User: A tyrosine on one helix of L-2-amino-thiazoline-4-carboxylic acid hydrolase, from Bacillota, offers this minibinder both a ring to lean on and a hydroxyl to hydrogen-bond with.

The target is: MAYNELFALAFVAPYLASGKRIPPQTIQEMMRRSLYHIKWYFARTDLNTDRGKAENKKSIMKYVKWYTPEKERQYPTSFKVDLVGQPYEGACYYRITRCPVCAYAEKLGVSELMPLFCELDEVMIALQRGVLHRTQTIAGGGDCCDYFITGGKA

The starting binder is: ERDLDFGDPDNRQEVLENMEEKAVEIVEDFREFSGFDEDDDVGVVVDILVKDEFDDYLEYNLR

Predicted starting complex, target first:
């Protein structure tokens, strides 16, 4: 989670420094290669195991518990995470209904990068031996980003 | 900054420095914008990777 936000934002810098001359797809390729250079870091988590699933859920619960109505007032663009609608007991399912990364990309005038950055969530989950089952993103014009994560059984 | 020719080898170091300055500005501005205050060693690794990728891009486009 924290890696994805800061990781994506770091790749905005070469895009802006080039005056947007580097194509968005090339920026995504830079980011993709960088993810593979640190694949061992993601591989420390195995989403096929009870421990790996618990670690992923713990990180999500951190966002749910951190962003209170008081912090929402201070930071109106902050993450909003909804845990309602679990498909089964113990599922790793959540919806992001407000995303500060998308809002900040709009502020900077670089929203065209966001769908490409969101595509790489699938790579990050795969590097943890998981499968991301996502049907929409805020960046793609959806009402939320719906994350359903299962083990890849590899 | 005006349009620097980032394919010009005489400008390469300046372009890299401008990119690094923008990266710092972006991260700090995002923290203020979002209230995102989690910090860890990820930032150092990401900065190195971004710089390496951008430097490689400039190298291929200087030919």
């Amino acid at each position: 989670m924290a890696y994805n936000e800061l990781f994506a934002l770091a790749f905005v810098a070469p895009y802006l420094a080039s005056g947007k001359r580097i194509p968005p797809q090339t920026i995504q390729e830079m980011m993709r290669r960088s993810l593979y250079h640190i694949k061992w870091y993601f591989a420390r988590t195995d989403l096929n195991t009870d421990r790996g699933k618990a670690e992923n859920k713990k990180s999500i619960m951190k966002y749910v518990k951190w962003y209170t109505p008081e912090k929402e007032r201070q930071y109106p663009t902050s993450f909003k995470v909804d845990l309602v609608g679990q498909p089964y007991e113990g599922a790793c399912y959540y919806r992001i209904t407000r995303c500060p990364v998308c809002a900040y990309a709009e502020k900077l005038g670089v929203s065209e990068l966001m769908p490409l950055f969101c595509e790489l969530d699938e790579v990050m989950i795969a590097l943890q031996r998981g499968v991301l089952h996502r049907t929409q993103t805020i960046a793609g014009g959806g009402d939320c980003c719906d994350y359903f994560i299962t083990g890849g059984k590899a | 900054e005006r349009d620097l020719d980032f394919g010009d080898p005489d400008n390469r170091q300046e372009v890299l420095e401008n990119m690094e300055e923008k990266a710092v500005e972006i991260v700090e501005d995002f923290r203020e914008f979002s209230g995102f205050d989690e910090d860890d060693d990820v930032g150092v690794v990401v900065d190195i990777l971004v710089k390496d990728e951008f430097d490689d891009y400039l190298e291929y486009n200087l030919r």

How do they fit together?

Model: That tyrosine is target Y104. The binder's first helix runs past it and over target L9 and A13, a loop passes target L6, and the second helix covers target F11, P14 and M30. All structures and binding changes here are computed predictions, with no laboratory measurement behind them. Each round alters the template, meaning the best design so far.

User: The first round pairs I26V with L49W. Binder I26 touches target L9, V12 and A13, while L49, on the second helix, touches target S34, H37 and I38. What happens?

Model: The modelled interaction gets weaker. Valine keeps only target L9, and tryptophan lies against target Y3, F7 and I38. Lost packing or misplaced bulk could each be responsible.

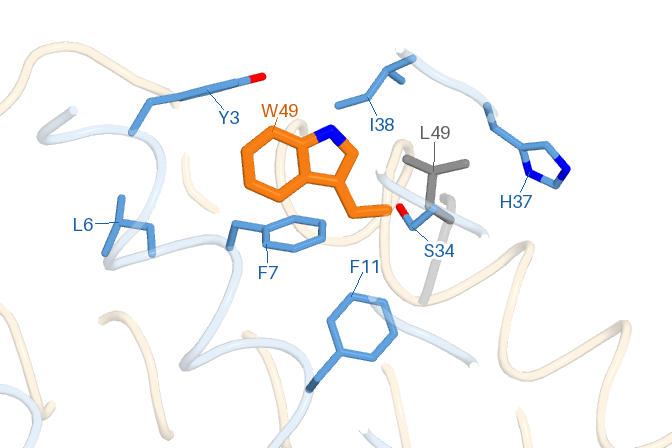
L49W near target F7, H37 and I38, with the old side chain gray, the new one orange and target residues blue. Throughout, dashed lines are the polar contacts of just the one model drawn; some don't hold up in repeat predictions, and the text doesn't count them.

User: What about D3Y, M19F and K22H? Binder D3, in the opening loop, has no steady partner. On the first helix, M19 meets target A13, P14 and A17, and K22 meets target A13 and L16.

Model: Together they are expected to hurt. Tyrosine only grazes target A17, phenylalanine keeps just P14, and histidine brushes A13. Rigid rings may follow this surface less well than flexible chains.

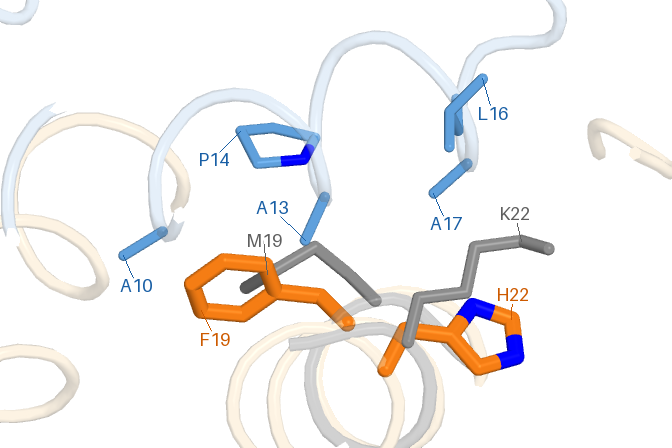
M19F and K22H beside target A13, P14, L16 and A17.

User: And E25R, at a first-helix position with no lasting target contact?

Model: The modelled interaction gets stronger, so E25R enters the template. Arginine has no steady partner either. Elsewhere, binder I26 picks up target L108 and binder D29 loses its hydrogen bond to target Y104, but the contacts don't clearly explain the gain.

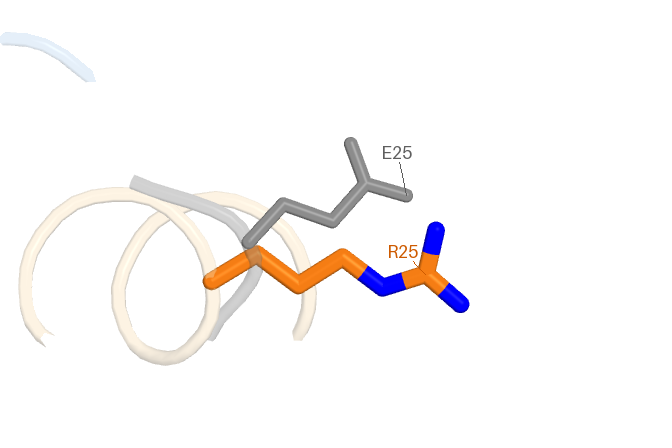
E25R, with no target residue near enough to draw.

User: One turn along, binder D29 rests on target Y104. What does D29E do?

Model: Predicted binding is about level, and the template keeps aspartate. The longer glutamate hydrogen-bonds to Y104, perhaps gaining little over bonding with water.

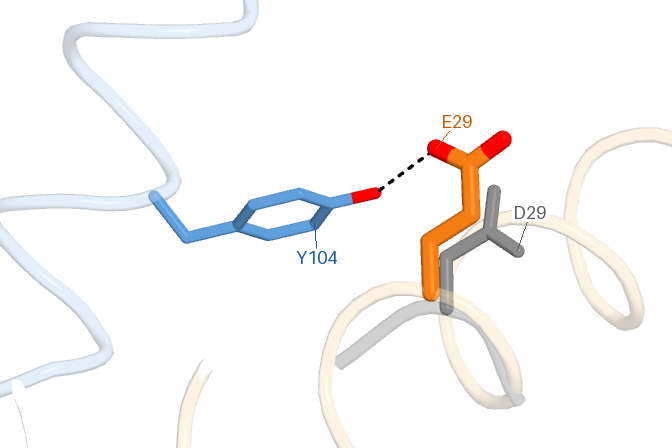
D29E next to target Y104.

User: Binder F30 sits among target L6, L9, P100, V101 and Y104. How does F30M fare?

Model: This swap is expected to hurt. Methionine keeps most of those neighbours but trades target L6 for E5. A broad nonpolar ring probably fills the pocket better than a thin chain.

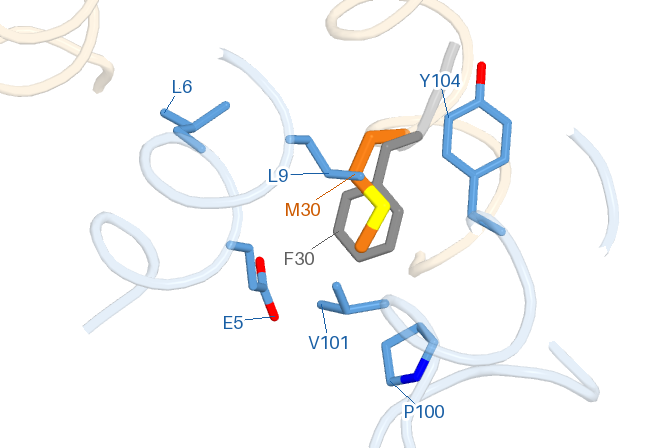
F30M among target E5, L6, L9, P100, V101 and Y104.

User: What about K22H alone? The lysine now lies along target A13, L16 and A17.

Model: A weaker modelled interaction results. Histidine scarcely reaches target A13, suggesting that lysine's long carbon stem supplies useful packing.

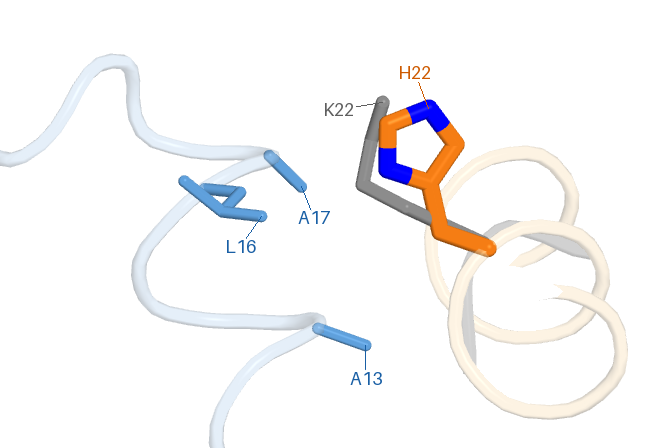
K22H facing target A13, L16 and A17.

User: Next come I26F and F30W. Binder I26 touches target L9, V12, A13 and L108, with a backbone hydrogen bond to Y104, and binder F30 occupies its pocket.

Model: The pair weakens the modelled interaction. Phenylalanine gains target L16 but loses L9 and the hydrogen bond, while tryptophan exchanges target L6 for E5. Either ring may be too large for its place.

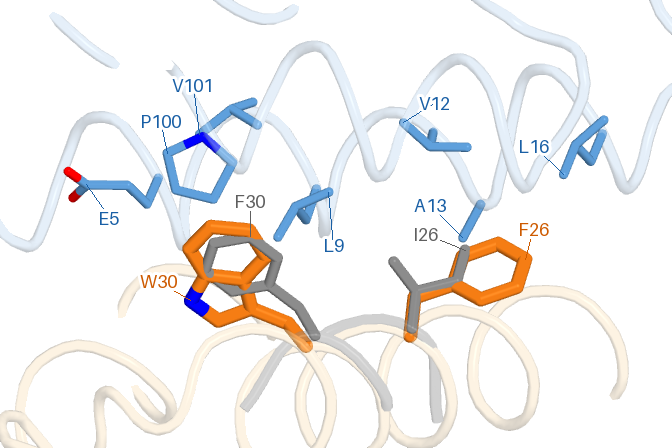
I26F and F30W near target E5, L9, V12, L16 and P100.

User: How do the loop swaps F6Y and E38Y turn out? Binder F6 touches target S18 and R21, and binder E38 touches target A2 and forms a salt bridge with K62.

Model: They are expected to make little difference, and neither is kept. Binder Y6 retains the same partners. Binder Y38 gives up the salt bridge but contacts target L6 and hydrogen-bonds to E5, possibly an even trade.

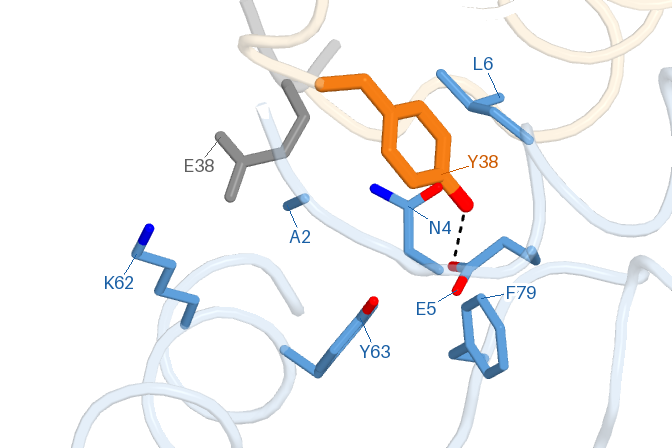
E38Y with target A2, E5, L6 and K62.

User: Consider D29F, F36Y and D41E. Binder D29 leans on target Y104. In the connecting loop, F36 touches target Y63 and F79, and D41 grazes target Y3.

Model: The modelled interaction gets stronger, and all three join the template. Phenylalanine stays against target Y104. The new tyrosine nestles by target L6 and F79, hydrogen-bonding to E5 and the backbone of A2. Glutamate hydrogen-bonds to target Y41 and forms a salt bridge with R44. These polar links plausibly anchor the loop, though no single swap can be credited.

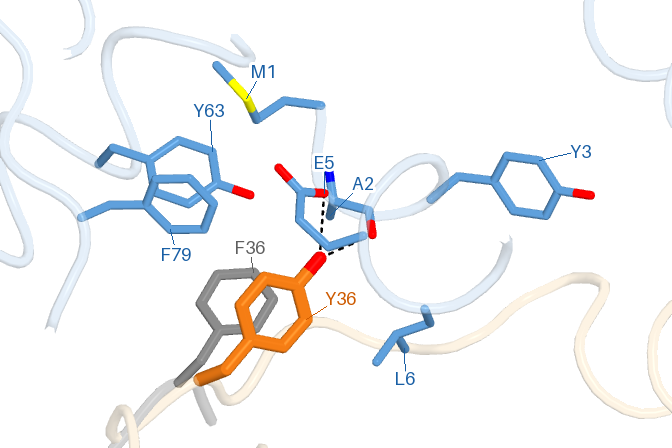
F36Y among target A2, E5, L6, Y63 and F79.

User: What follows from F29E with F33I? Binder F29 touches target Y104. Binder F33, late in the first helix, touches target T77, A103, Y104 and K107, with a backbone hydrogen bond to T77.

Model: The combination is expected to help, and both are carried forward. Glutamate hydrogen-bonds to target Y104, while isoleucine keeps only Y104 and K107. Removing two neighbouring rings may ease crowding. Since D29E was neutral earlier, the hydrogen bond alone is a doubtful explanation.

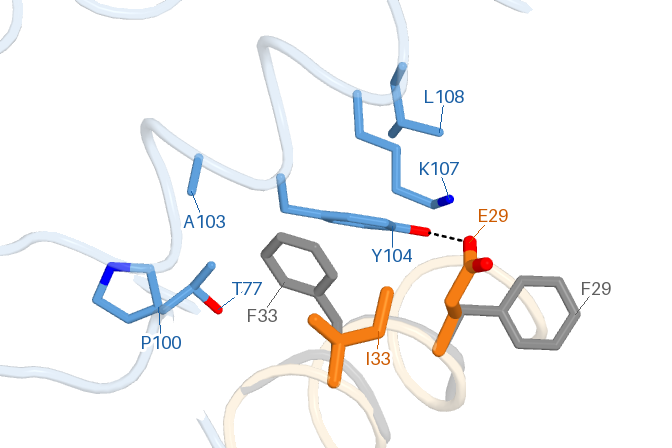
F29E and F33I around target T77, Y104 and K107.

User: On the second helix, V50 contacts target A10, F11 and P14, and Y57 contacts target I22, T26 and M30. What of V50A with Y57L?

Model: The modelled interaction gets far weaker, and the binder shifts position. Alanine retains only target F11, while leucine trades T26 for P14. Shrinking both side chains probably unseats the helix.

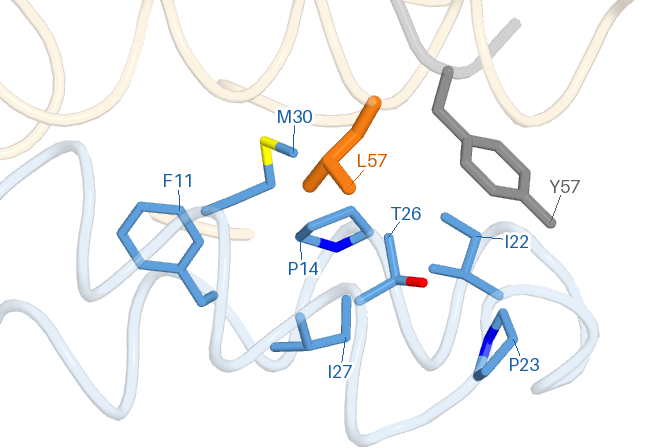
Y57L near target P14, I22, T26 and M30.

User: And M19F with F30Y? Binder M19 still covers target A13, P14 and A17, and binder F30 sits between target L6, L9, P100, V101 and Y104.

Model: These swaps are expected to hurt. Phenylalanine loses target A17, while tyrosine keeps the pocket contacts and adds a hydrogen bond to target E5. Burying a hydroxyl may cost more than that bond returns, or the loss may come from M19F.

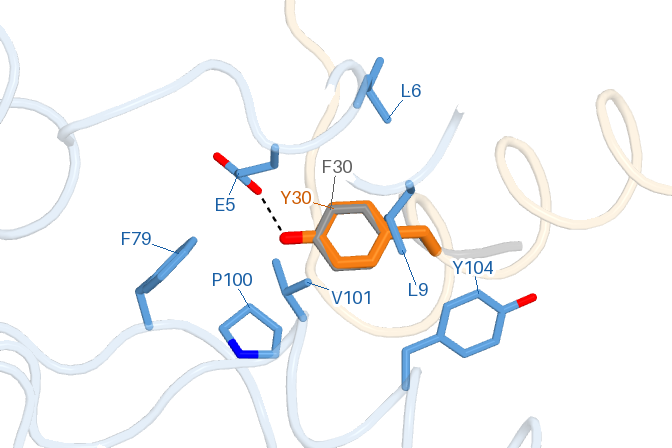
F30Y amid target E5, L6, L9, P100 and Y104.

User: This round combines E32S, E38L and Y57L. Binder E32, on the first helix, skims target Y75. Binder E38 bonds to target K62 and Y63, and the tyrosine rests on target I22, T26 and M30.

Model: Here the modelled interaction is much weaker. Serine still skims target Y75, binder L38 exchanges the polar links for contact with target L6, and binder L57 again loses target T26. The binder shifts in both rounds containing Y57L, which casts suspicion on that swap without isolating it.

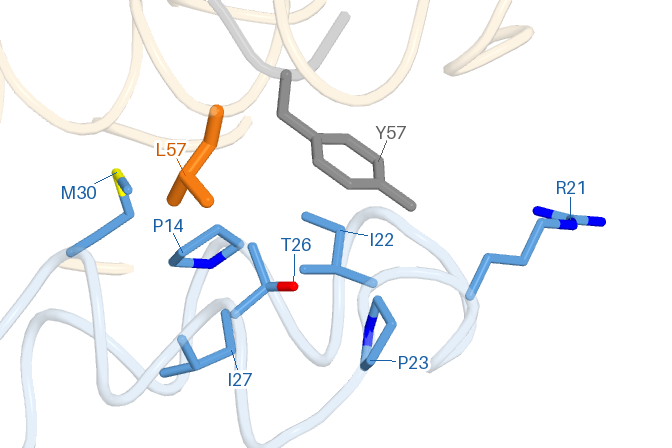
Y57L beside target P14, I22, P23, T26 and M30.

User: Binder V42, in the connecting loop, lies against target Y41. What does V42G bring?

Model: It is expected to hurt. Glycine makes no steady contact, and binder Y36 loses packing against target E5 and F79, so the loop may have loosened.

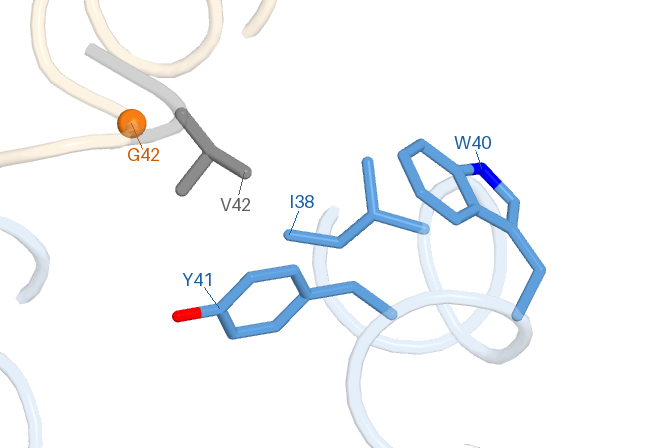
V42G near target I38, W40 and Y41.

User: How about F6Q, M19E and R31I? The phenylalanine touches target S18 and R21, the methionine covers A13, P14 and A17, and the first-helix arginine brushes target L6.

Model: The set is expected to hurt badly. The binder can't be placed with confidence, so its new contacts are unknown. A charge facing the nonpolar patch under binder M19 is one possible cause.

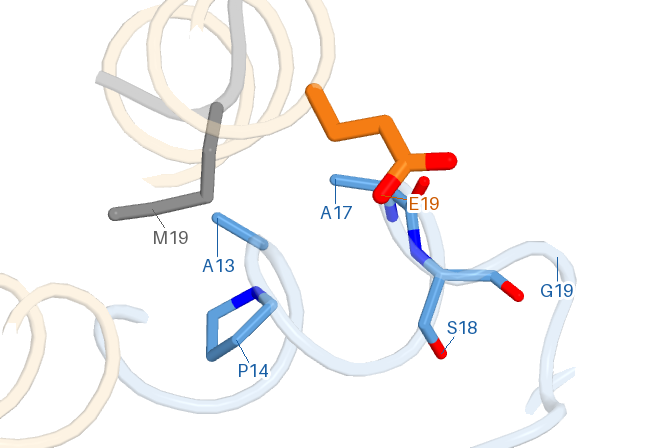
M19E laid onto the earlier design's pose, near target A13, P14 and A17.

User: Binder K22 currently touches target L16 and A17. What happens with K22L?

Model: The modelled interaction hardly changes, and lysine stays. Leucine lies against target A13 and L16, supporting the idea that an aliphatic chain matters more here than a charge.

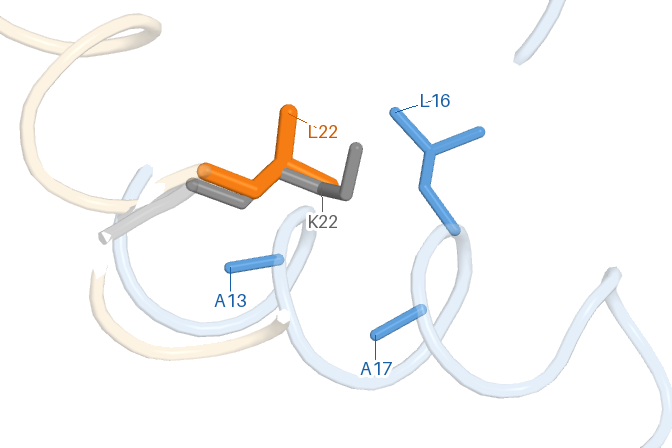
K22L alongside target A13, L16 and A17.

User: And V50F, where the valine meets target A10, F11 and P14?

Model: The modelled interaction gets far weaker. Phenylalanine keeps those partners, but binder E41 loses target Y41 and binder I33 loses target K107. The ring may act as a wedge, disturbing distant contacts.

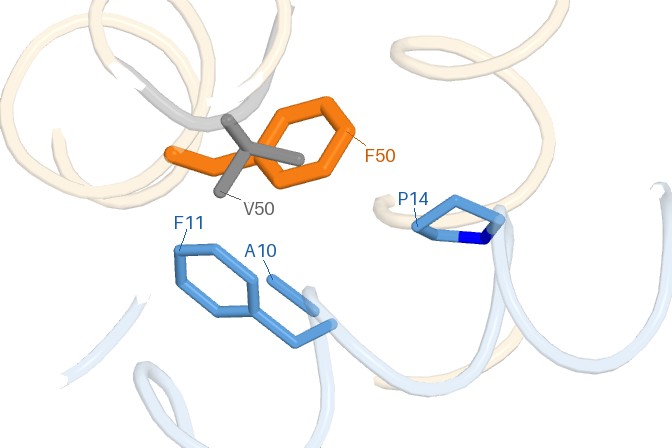
V50F against target A10, F11 and P14.

User: Which design comes out best overall?

Model: It is the template carrying E25R, D29E (by way of phenylalanine), F33I, F36Y and D41E. Its modelled interaction is far stronger than the starting binder's, and its interface is confidently predicted.

Its sequence is: ERDLDFGDPDNRQEVLENMEEKAVRIVEEFREISGYDEDDEVGVVVDILVKDEFDDYLEYNLR

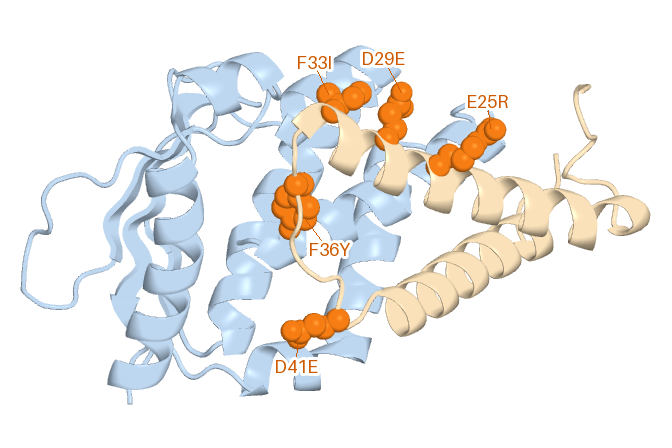
The whole final complex, with the target pale blue, the binder pale orange and side chains that differ from the start as orange spheres.

User: So what does this target want from a binder?

Model: The predictions favor closely sized nonpolar side chains with polar links around them. On the binder's first helix, that means M19, an aliphatic stem at 22, I26, and F30 in the pocket beside target Y104. Binder E29 and I33 are favored as a pair, and R25 for reasons that remain unclear.

In the connecting loop, they favor Y36 and E41, which hydrogen-bond to target A2 and Y41 respectively, with binder V42 adding packing. On the second helix, they favor a compact V50 against target F11 and an aromatic Y57 over target I22, T26 and M30.

Single swaps argue against histidine at binder position 22, methionine at 30, glycine at 42 and especially phenylalanine at 50. Combined swaps warn, less certainly, against a ring or charge at 19, resizing 26, enlarging 30 or 49, and shrinking 50 or 57.